# Designing an antibody Fv against an Actinomycetes DUF1876 domain-containing protein

Target (residues written without a prefix): MIHTKRWTVDVLLTEDDGHTRAEAALRPGPRSDSERELRGVGHARRHPADAEIPKIGDEVAASRALSELAHLLLDVAAGHIEAVTHQTAHLRMPQHHQGVRP

Starting Fv (H: heavy, L: light, each numbered sequentially): VH: QVQLQQSGPGLVKPSQTLSLTCAISGDSITKDFQPWNWIRQSPSRGLEWLGRILYYEGWRNDYALSVKSRITINPDTSKNQFSLQLNSVTPEDTAVYYCARSTVYLLYAFDIWGQGTLVTVSS VL: DIQMTQSPSSLSASVGDRVTITCRASQTISYRLAWYQQKPGKAPKLLIYAASMLQSGVPSRFSGSGSGTDFTLTISSLQPEDFATYYCQQTRLHSTFGQGTKVEIK

Co-folded model of the target and the binder:
């Protein structure tokens, strides 16, 4: 038997002359529970060489926000496991787990 | 709005049991993966996490090693409350005691705190 | 247990100053770091969770950064109501707190 769940991520971009900020928001719990929201934030600054292409800033900032959100989601999963086992959890994923945050 | 209200005596004699209660309003003590914590604060040791309980397929607890042999945290689901018992207290247990909520979605930061209860352990 | 070391222990600053407080963990804690503000006679108040996420209702002049072992709380323009003691907390299995940083406003 297949069970289906649908999640959505809202990405809000704000741009102020050469700087783009993206905020990605996900609620992985019950939709009425606003306290279970996860957020990722990404920034992009316009490089002089690409100053004329604002869409690049949007894509870079959004990518960084989504990457941060993905990392936090894995931390939440590890947190659930650790709450039960009382031991540090290291999640193994089919994809690479190297974080992009500095 | 979630609120935590603490109650219990502020003076306890050495070797006796410290006992406090935290009442929860605006949230449920049985919400899955939502720990309910006790923390204390003294001028000499600062903030110290003591332990917590959470509900997930039954009650689960975890206690700080420094107090593990003397501490018990119990739920009372009919009253939506949880308690702290610390046995065999000494003057070193004098502190302000707090209850606090945490959630995995804040990576277990404490977002809601009780008002604090000063407990003095003195003859 | 993971030790959390804050710096400085205290500071004095003027209204409008940029204030920076640092916190170092004795081993990596990823992003599991929170910042609290505590005023005399009150419970701590959550400012920042997950190292950099601003708690709802907290003014945007507060920000957090860092991951792993080195973390920073910044107040971009200090206000009179920011007189308080600030604590960092690692939020792994057995949580521990920094010793606090007292901020005094001149």

All structures and binding changes here are computer predictions, not lab measurements.

## Round 1: H:R101L/H:Y108K

Q: I'm worried H:R101L/H:Y108K might wreck binding. Should I be?

A: Yes, predicted binding is far worse. In CDR-H3, H:R101 forms a salt bridge with E35, while H:Y108 lies against G79 and hydrogen-bonds to its backbone. Leucine has no charge and lysine no flat ring, and the variant finds no reliable pose. Either replacement could be responsible.

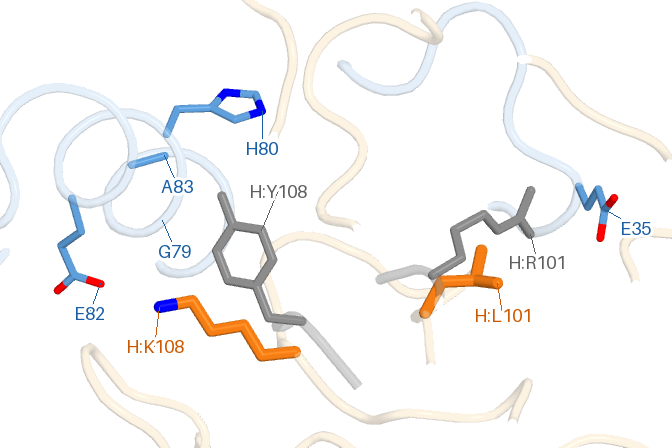
H:R101L/H:Y108K near E35, G79 and H80, with old side chains gray, new ones orange and target residues blue. Throughout, dashed lines are the polar contacts of just the one model drawn; some don't hold up in repeat predictions, and the text doesn't count them.

## Round 2: H:A109P/L:R92G

Q: True or false: with H:A109P/L:R92G, the Fv binds less well than the baseline.

A: False; it is predicted to bind better, and becomes the baseline. Glycine gives up L:R92's salt bridge with E82 and hydrogen bond to T88, and CDR-H3 position H:109 has no steady contact either way. CDR-H2 gains, though: H:L54 meets A83, and H:R60 and H:N61 hydrogen-bond to V84 and H86. The pair may reshape the loops for a better fit.

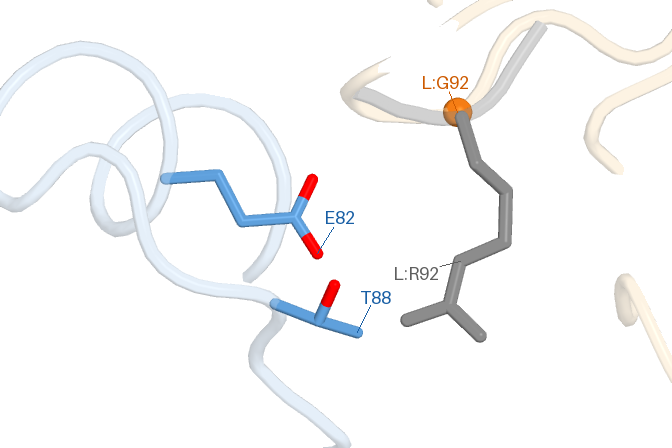
L:R92G with E82 and T88.

## Round 3: H:F33L/H:L54V

Q: How does H:F33L/H:L54V change affinity for the target?

A: It probably lowers it sharply. H:F33 in CDR-H1 covers H80, A83 and V84, and H:L54 adds to the contact with A83. With both shortened, no dependable pose emerges, suggesting that this helical patch needs reach as well as hydrophobicity.

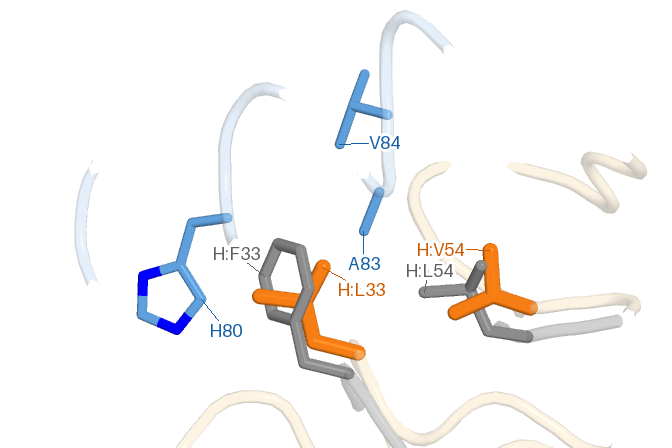
H:F33L/H:L54V with H80, A83 and V84.

## Round 4: H:T103K

Q: Which direction does binding move with H:T103K?

A: Downward, in the prediction. H:T103 in CDR-H3 has no steady contact, and lysine only grazes E35. Meanwhile H:V104 loses G79 and H:L106 loses R36, so the long, charged side chain may unsettle its neighbors.

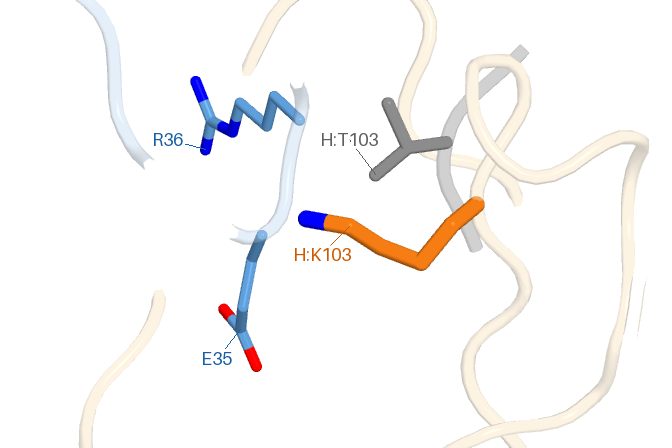
H:T103K with E35 and R36.

## Round 5: L:R32Y/L:M53Q

Q: Tighter or looser binding after L:R32Y/L:M53Q?

A: Much looser, as modelled. L:R32 in CDR-L1 forms a salt bridge with E82, and L:M53 in CDR-L2 rests on R39. The variant has no trustworthy pose. Removing E82's remaining charged partner is a plausible cause, though glutamine may contribute.

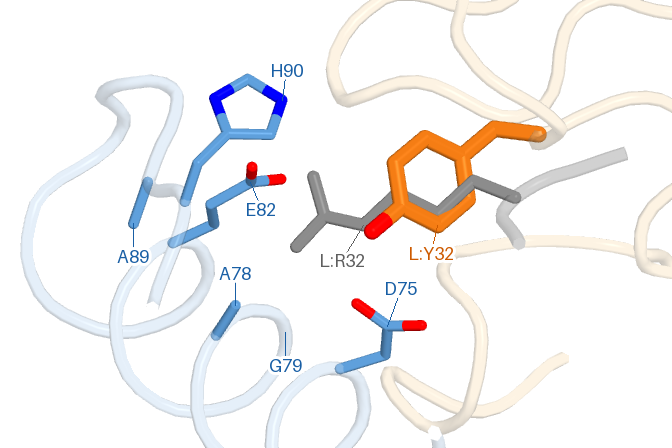
L:R32Y with D75, E82 and A89.

## Round 6: H:F110L/L:H94Y

Q: Should I worry that H:F110L/L:H94Y might wreck binding?

A: No, it is predicted to enhance binding, and the pair joins the baseline. Neither original CDR3 residue touches the target steadily. Leucine stays out of contact, tyrosine just brushes H86, and L:R32 gains a hydrogen bond to the backbone of A89. Such small changes don't fully explain the gain.

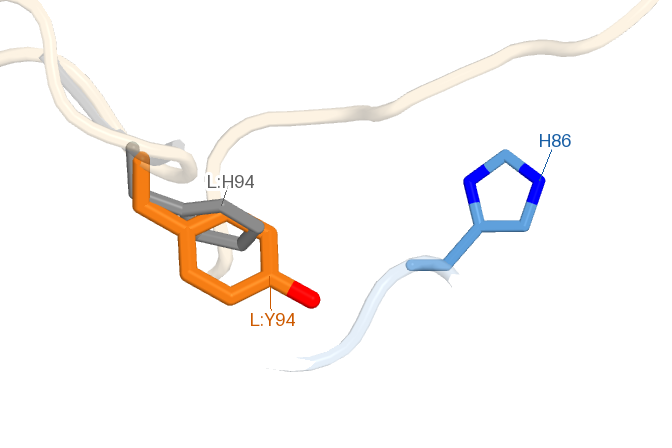
L:H94Y with H86.

## Round 7: H:V104T/L:L93M

Q: True or false: H:V104T/L:L93M weakens binding relative to the baseline.

A: True; predicted binding is far weaker. H:V104 sits against G79 and H80, whereas threonine hydrogen-bonds to H80 but leaves G79. Methionine keeps L:L93's contacts with E82, H86 and Q87. Elsewhere, H:F33 loses V84 and H:Y105 loses V76. A polar group may suit the helix face poorly, but the two effects can't be separated.

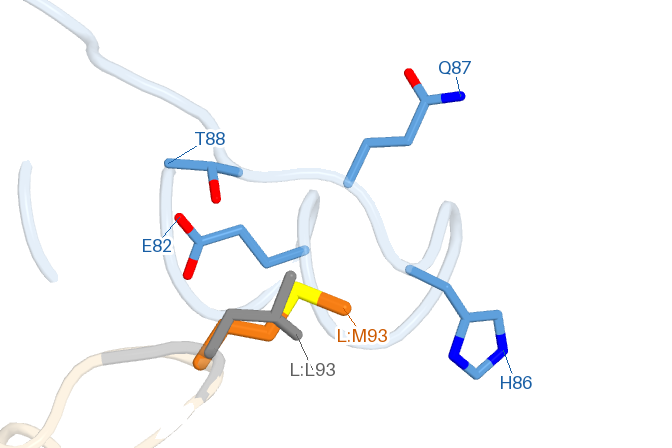
L:L93M with E82, H86 and Q87.

## Round 8: L:Y31W/L:Y49H

Q: What does L:Y31W/L:Y49H do to affinity?

A: It probably lowers it. L:Y31 in CDR-L1 lies along E68, H71 and L72, and its backbone hydrogen-bonds to D75. The bulkier tryptophan keeps only H71 and L72. In the framework, histidine loses L:Y49's faint touch on E37.

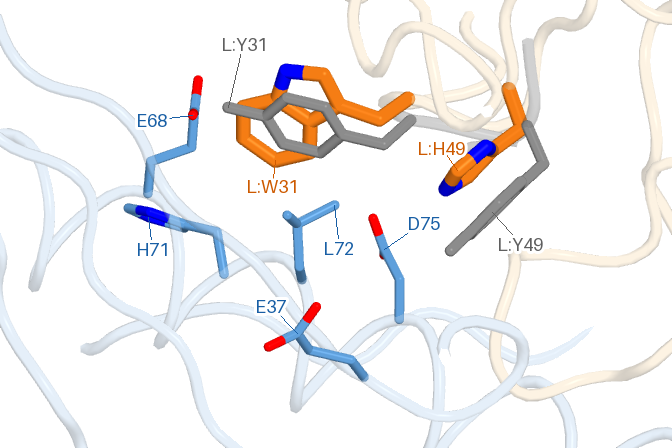
L:Y31W/L:Y49H with E37, E68, H71, L72 and D75.

## Round 9: H:Y108T/L:Y94T

Q: Which way does binding go with H:Y108T/L:Y94T?

A: Steeply downward, by prediction. Neither threonine holds a steady contact, so H:Y108's grip on G79 and L:Y94's brush with H86 both vanish. The pose shifts, and H:F33 and H:R60 lose interactions with V84. Glycine leaves the helix backbone exposed, a surface that a ring can probably cover better than a short side chain.

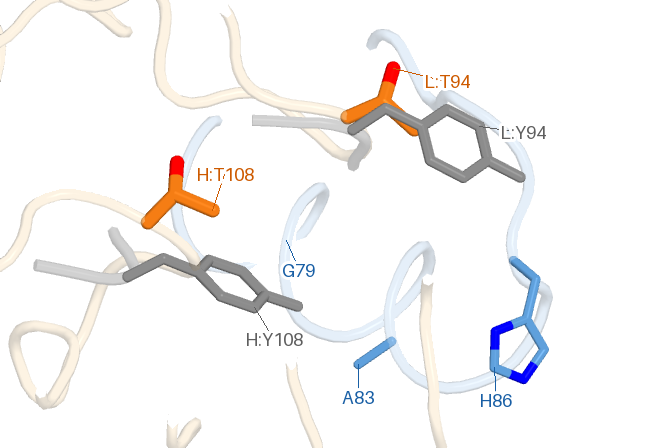
H:Y108T/L:Y94T with G79, A83 and H86.

## Round 10: H:R60F/H:N61H

Q: Does H:R60F/H:N61H tighten or loosen binding?

A: It is expected to loosen it. H:R60 touches V84 and H86 and hydrogen-bonds to the backbone of V84. Phenylalanine keeps only the V84 packing, and H:Y56 loses that residue. Histidine preserves H:N61's backbone bond to H86, which points tentatively to the arginine: the helix end may favor a hydrogen-bond donor.

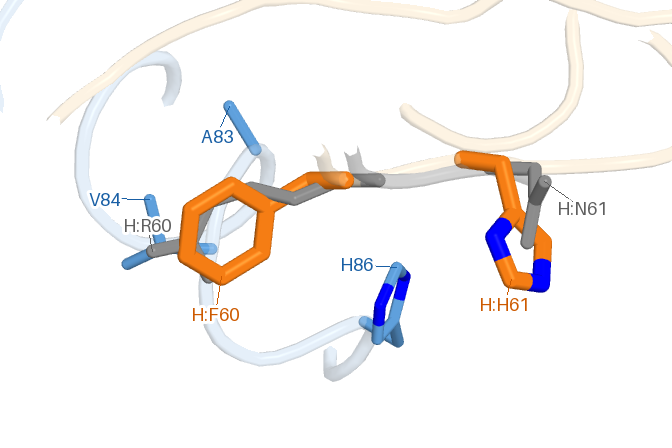
H:R60F/H:N61H with V84 and H86.

## Round 11: H:L106R

Q: I'm worried about H:L106R harming binding. Should I be?

A: Yes, binding is predicted to worsen. H:L106 in CDR-H3 leans on R36, while arginine only skims S34 and E35, perhaps repelled by R36's like charge. H:K31 and H:R101 gain salt bridges with E35, but H:F33 loses V84.

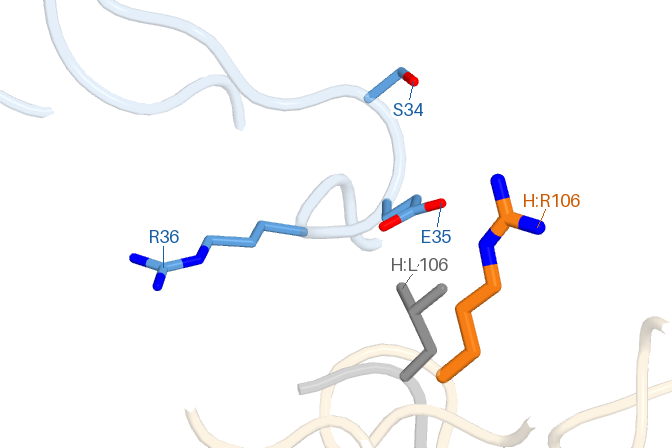
H:L106R with S34, E35 and R36.

## Round 12: H:Y105V/L:Y31R

Q: True or false: with H:Y105V/L:Y31R, the Fv no longer matches the baseline's binding.

A: True, it binds less well in the model. H:Y105 in CDR-H3 packs against L38 and V76, which the smaller valine hardly reaches. Arginine at L:31 gains a salt bridge with E68 but loses H71 and the backbone bond to D75. The new charge pair apparently can't offset the combined losses.

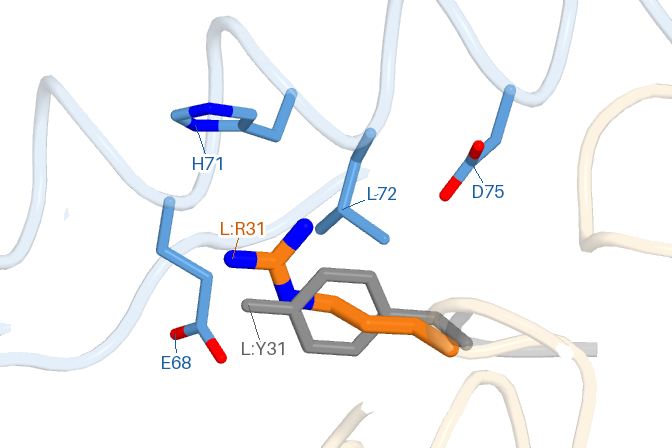
L:Y31R with E68, H71, L72 and D75.

## Round 13: H:D111E/L:T28I

Q: How does affinity respond to H:D111E/L:T28I?

A: It probably stays about the same, so the baseline stands. The longer glutamate turns H:D111's glancing contact with R36 into a salt bridge, and isoleucine brings CDR-L1 just within reach of H90. The contacts don't explain why this brings no benefit.

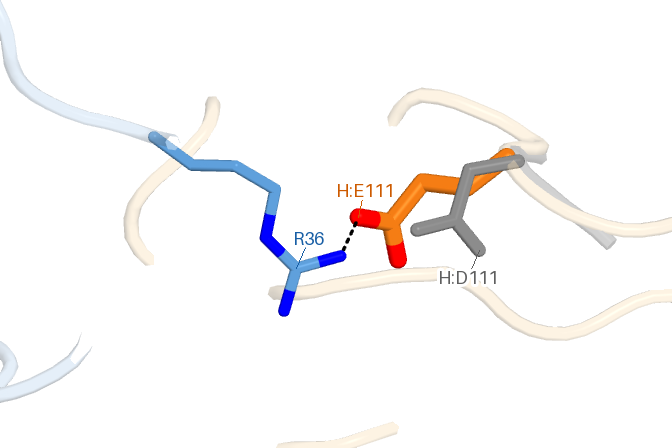
H:D111E with R36.

## Round 14: L:Y31W

Q: In which direction does L:Y31W alone move binding?

A: Downward, the model predicts. Tryptophan keeps tyrosine's contacts with E68, H71 and L72 but loses the backbone bond to D75, and L:R32 switches its hydrogen bond from A89 to D75. Every replacement tried at L:31 loses that position's bond, suggesting that tyrosine seats the loop best.

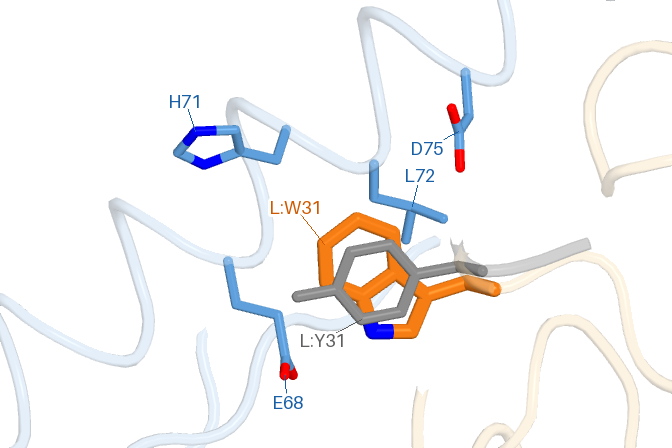
L:Y31W with E68, H71, L72 and D75.

## Round 15: L:Y94F

Q: Tighter or looser with L:Y94F?

A: Neither, really, in the prediction, and tyrosine stays. Removing the hydroxyl ends the faint contact with H86, so that contact seems dispensable. Whether the ring itself matters remains open.

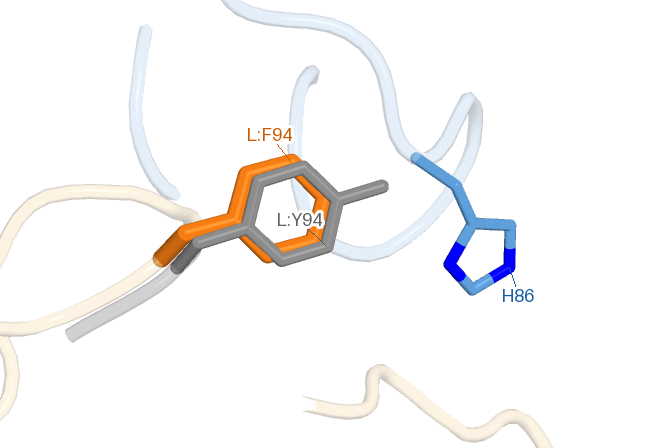
L:Y94F with H86.

## Round 16: L:M53S

Q: Might L:M53S wreck binding?

A: No, predicted binding improves, giving a new baseline. Methionine rests against R39, whereas serine hydrogen-bonds to its backbone, as L:S52 now does too. L:Y49 settles on E37, and H:Y105 trades V76 for G29. A small polar side chain probably lets CDR-L2 approach the target's strand more closely.

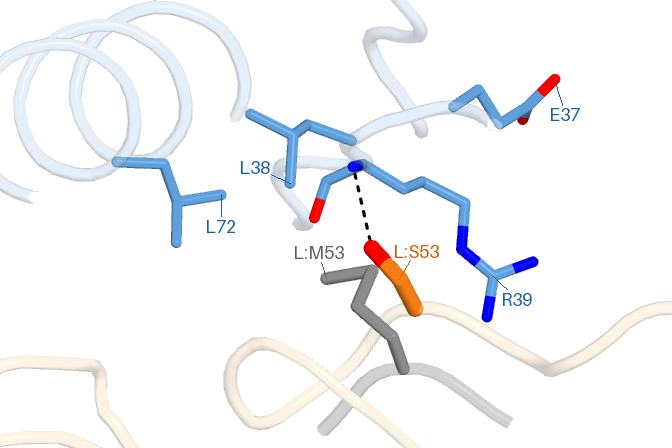
L:M53S with E37, L38 and R39.

## Round 17: H:V104I/H:L106R

Q: True or false: H:V104I/H:L106R leaves the Fv binding less well than the baseline.

A: True, and the predicted loss is large. Isoleucine keeps valine's contacts with G79 and H80, but arginine again abandons R36, this time for E35. H:Y105 loses G29 and P30, and new salt bridges to E35 fail to compensate. H:L106R was unfavorable alone, so isoleucine's share is uncertain.

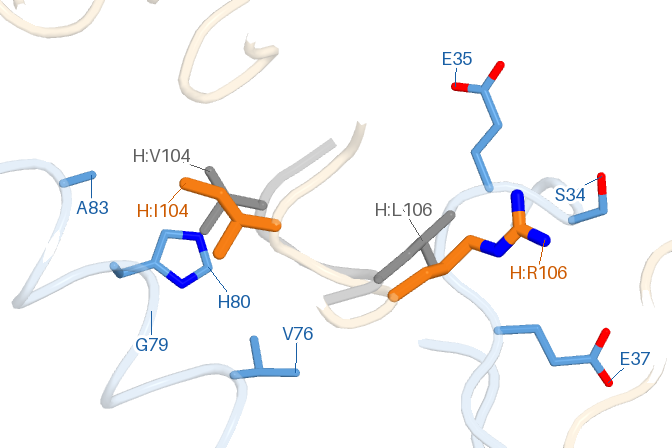
H:V104I/H:L106R with E35, G79 and H80.

## The final design

The best design comes from round 16 and carries H:A109P/H:F110L/L:M53S/L:R92G/L:H94Y. It is predicted to bind far better than the starting Fv, with a moderately confident interface.

Final sequence: VH: QVQLQQSGPGLVKPSQTLSLTCAISGDSITKDFQPWNWIRQSPSRGLEWLGRILYYEGWRNDYALSVKSRITINPDTSKNQFSLQLNSVTPEDTAVYYCARSTVYLLYPLDIWGQGTLVTVSS VL: DIQMTQSPSSLSASVGDRVTITCRASQTISYRLAWYQQKPGKAPKLLIYAASSLQSGVPSRFSGSGSGTDFTLTISSLQPEDFATYYCQQTGLYSTFGQGTKVEIK

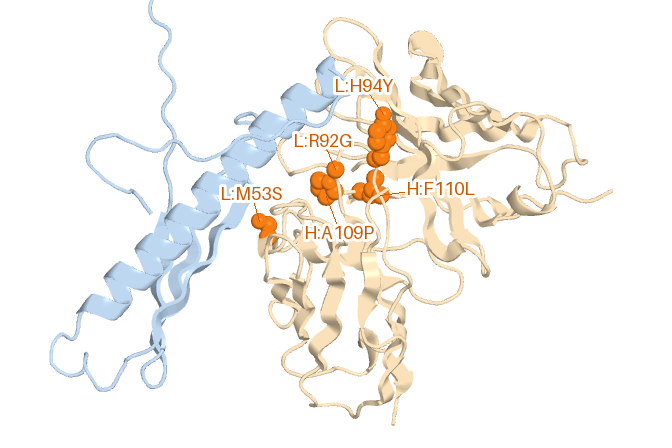
The final complex, with the target pale blue, the binder pale orange and side chains that differ from the start as orange spheres.

## What this target wants

The predictions favor aromatic and hydrophobic cover along the target's helix: tyrosine at L:31 for E68, H71 and L72, H:V104 and H:Y108 over G79, and H:F33 and H:L54 around A83. Polar contacts complete it, with L:R32 pairing with E82 and H:R60 bonding to the backbone of V84. Much of this evidence comes from paired replacements, so individual roles are inferred.

Beside the helix, the predictions favor a small polar serine at L:53 for the backbone of R39, leucine at H:106 against R36, and tyrosine at H:105 reaching P28 through P30. Proline at H:109 with glycine at L:92 also helps, as does leucine at H:110 with tyrosine at L:94, probably indirectly.

They disfavor shrinking the side chains that cover the helix, tryptophan at L:31, and positive charge at H:103 or H:106. Extra salt bridges, especially to E35, do not bring better predicted binding in these rounds.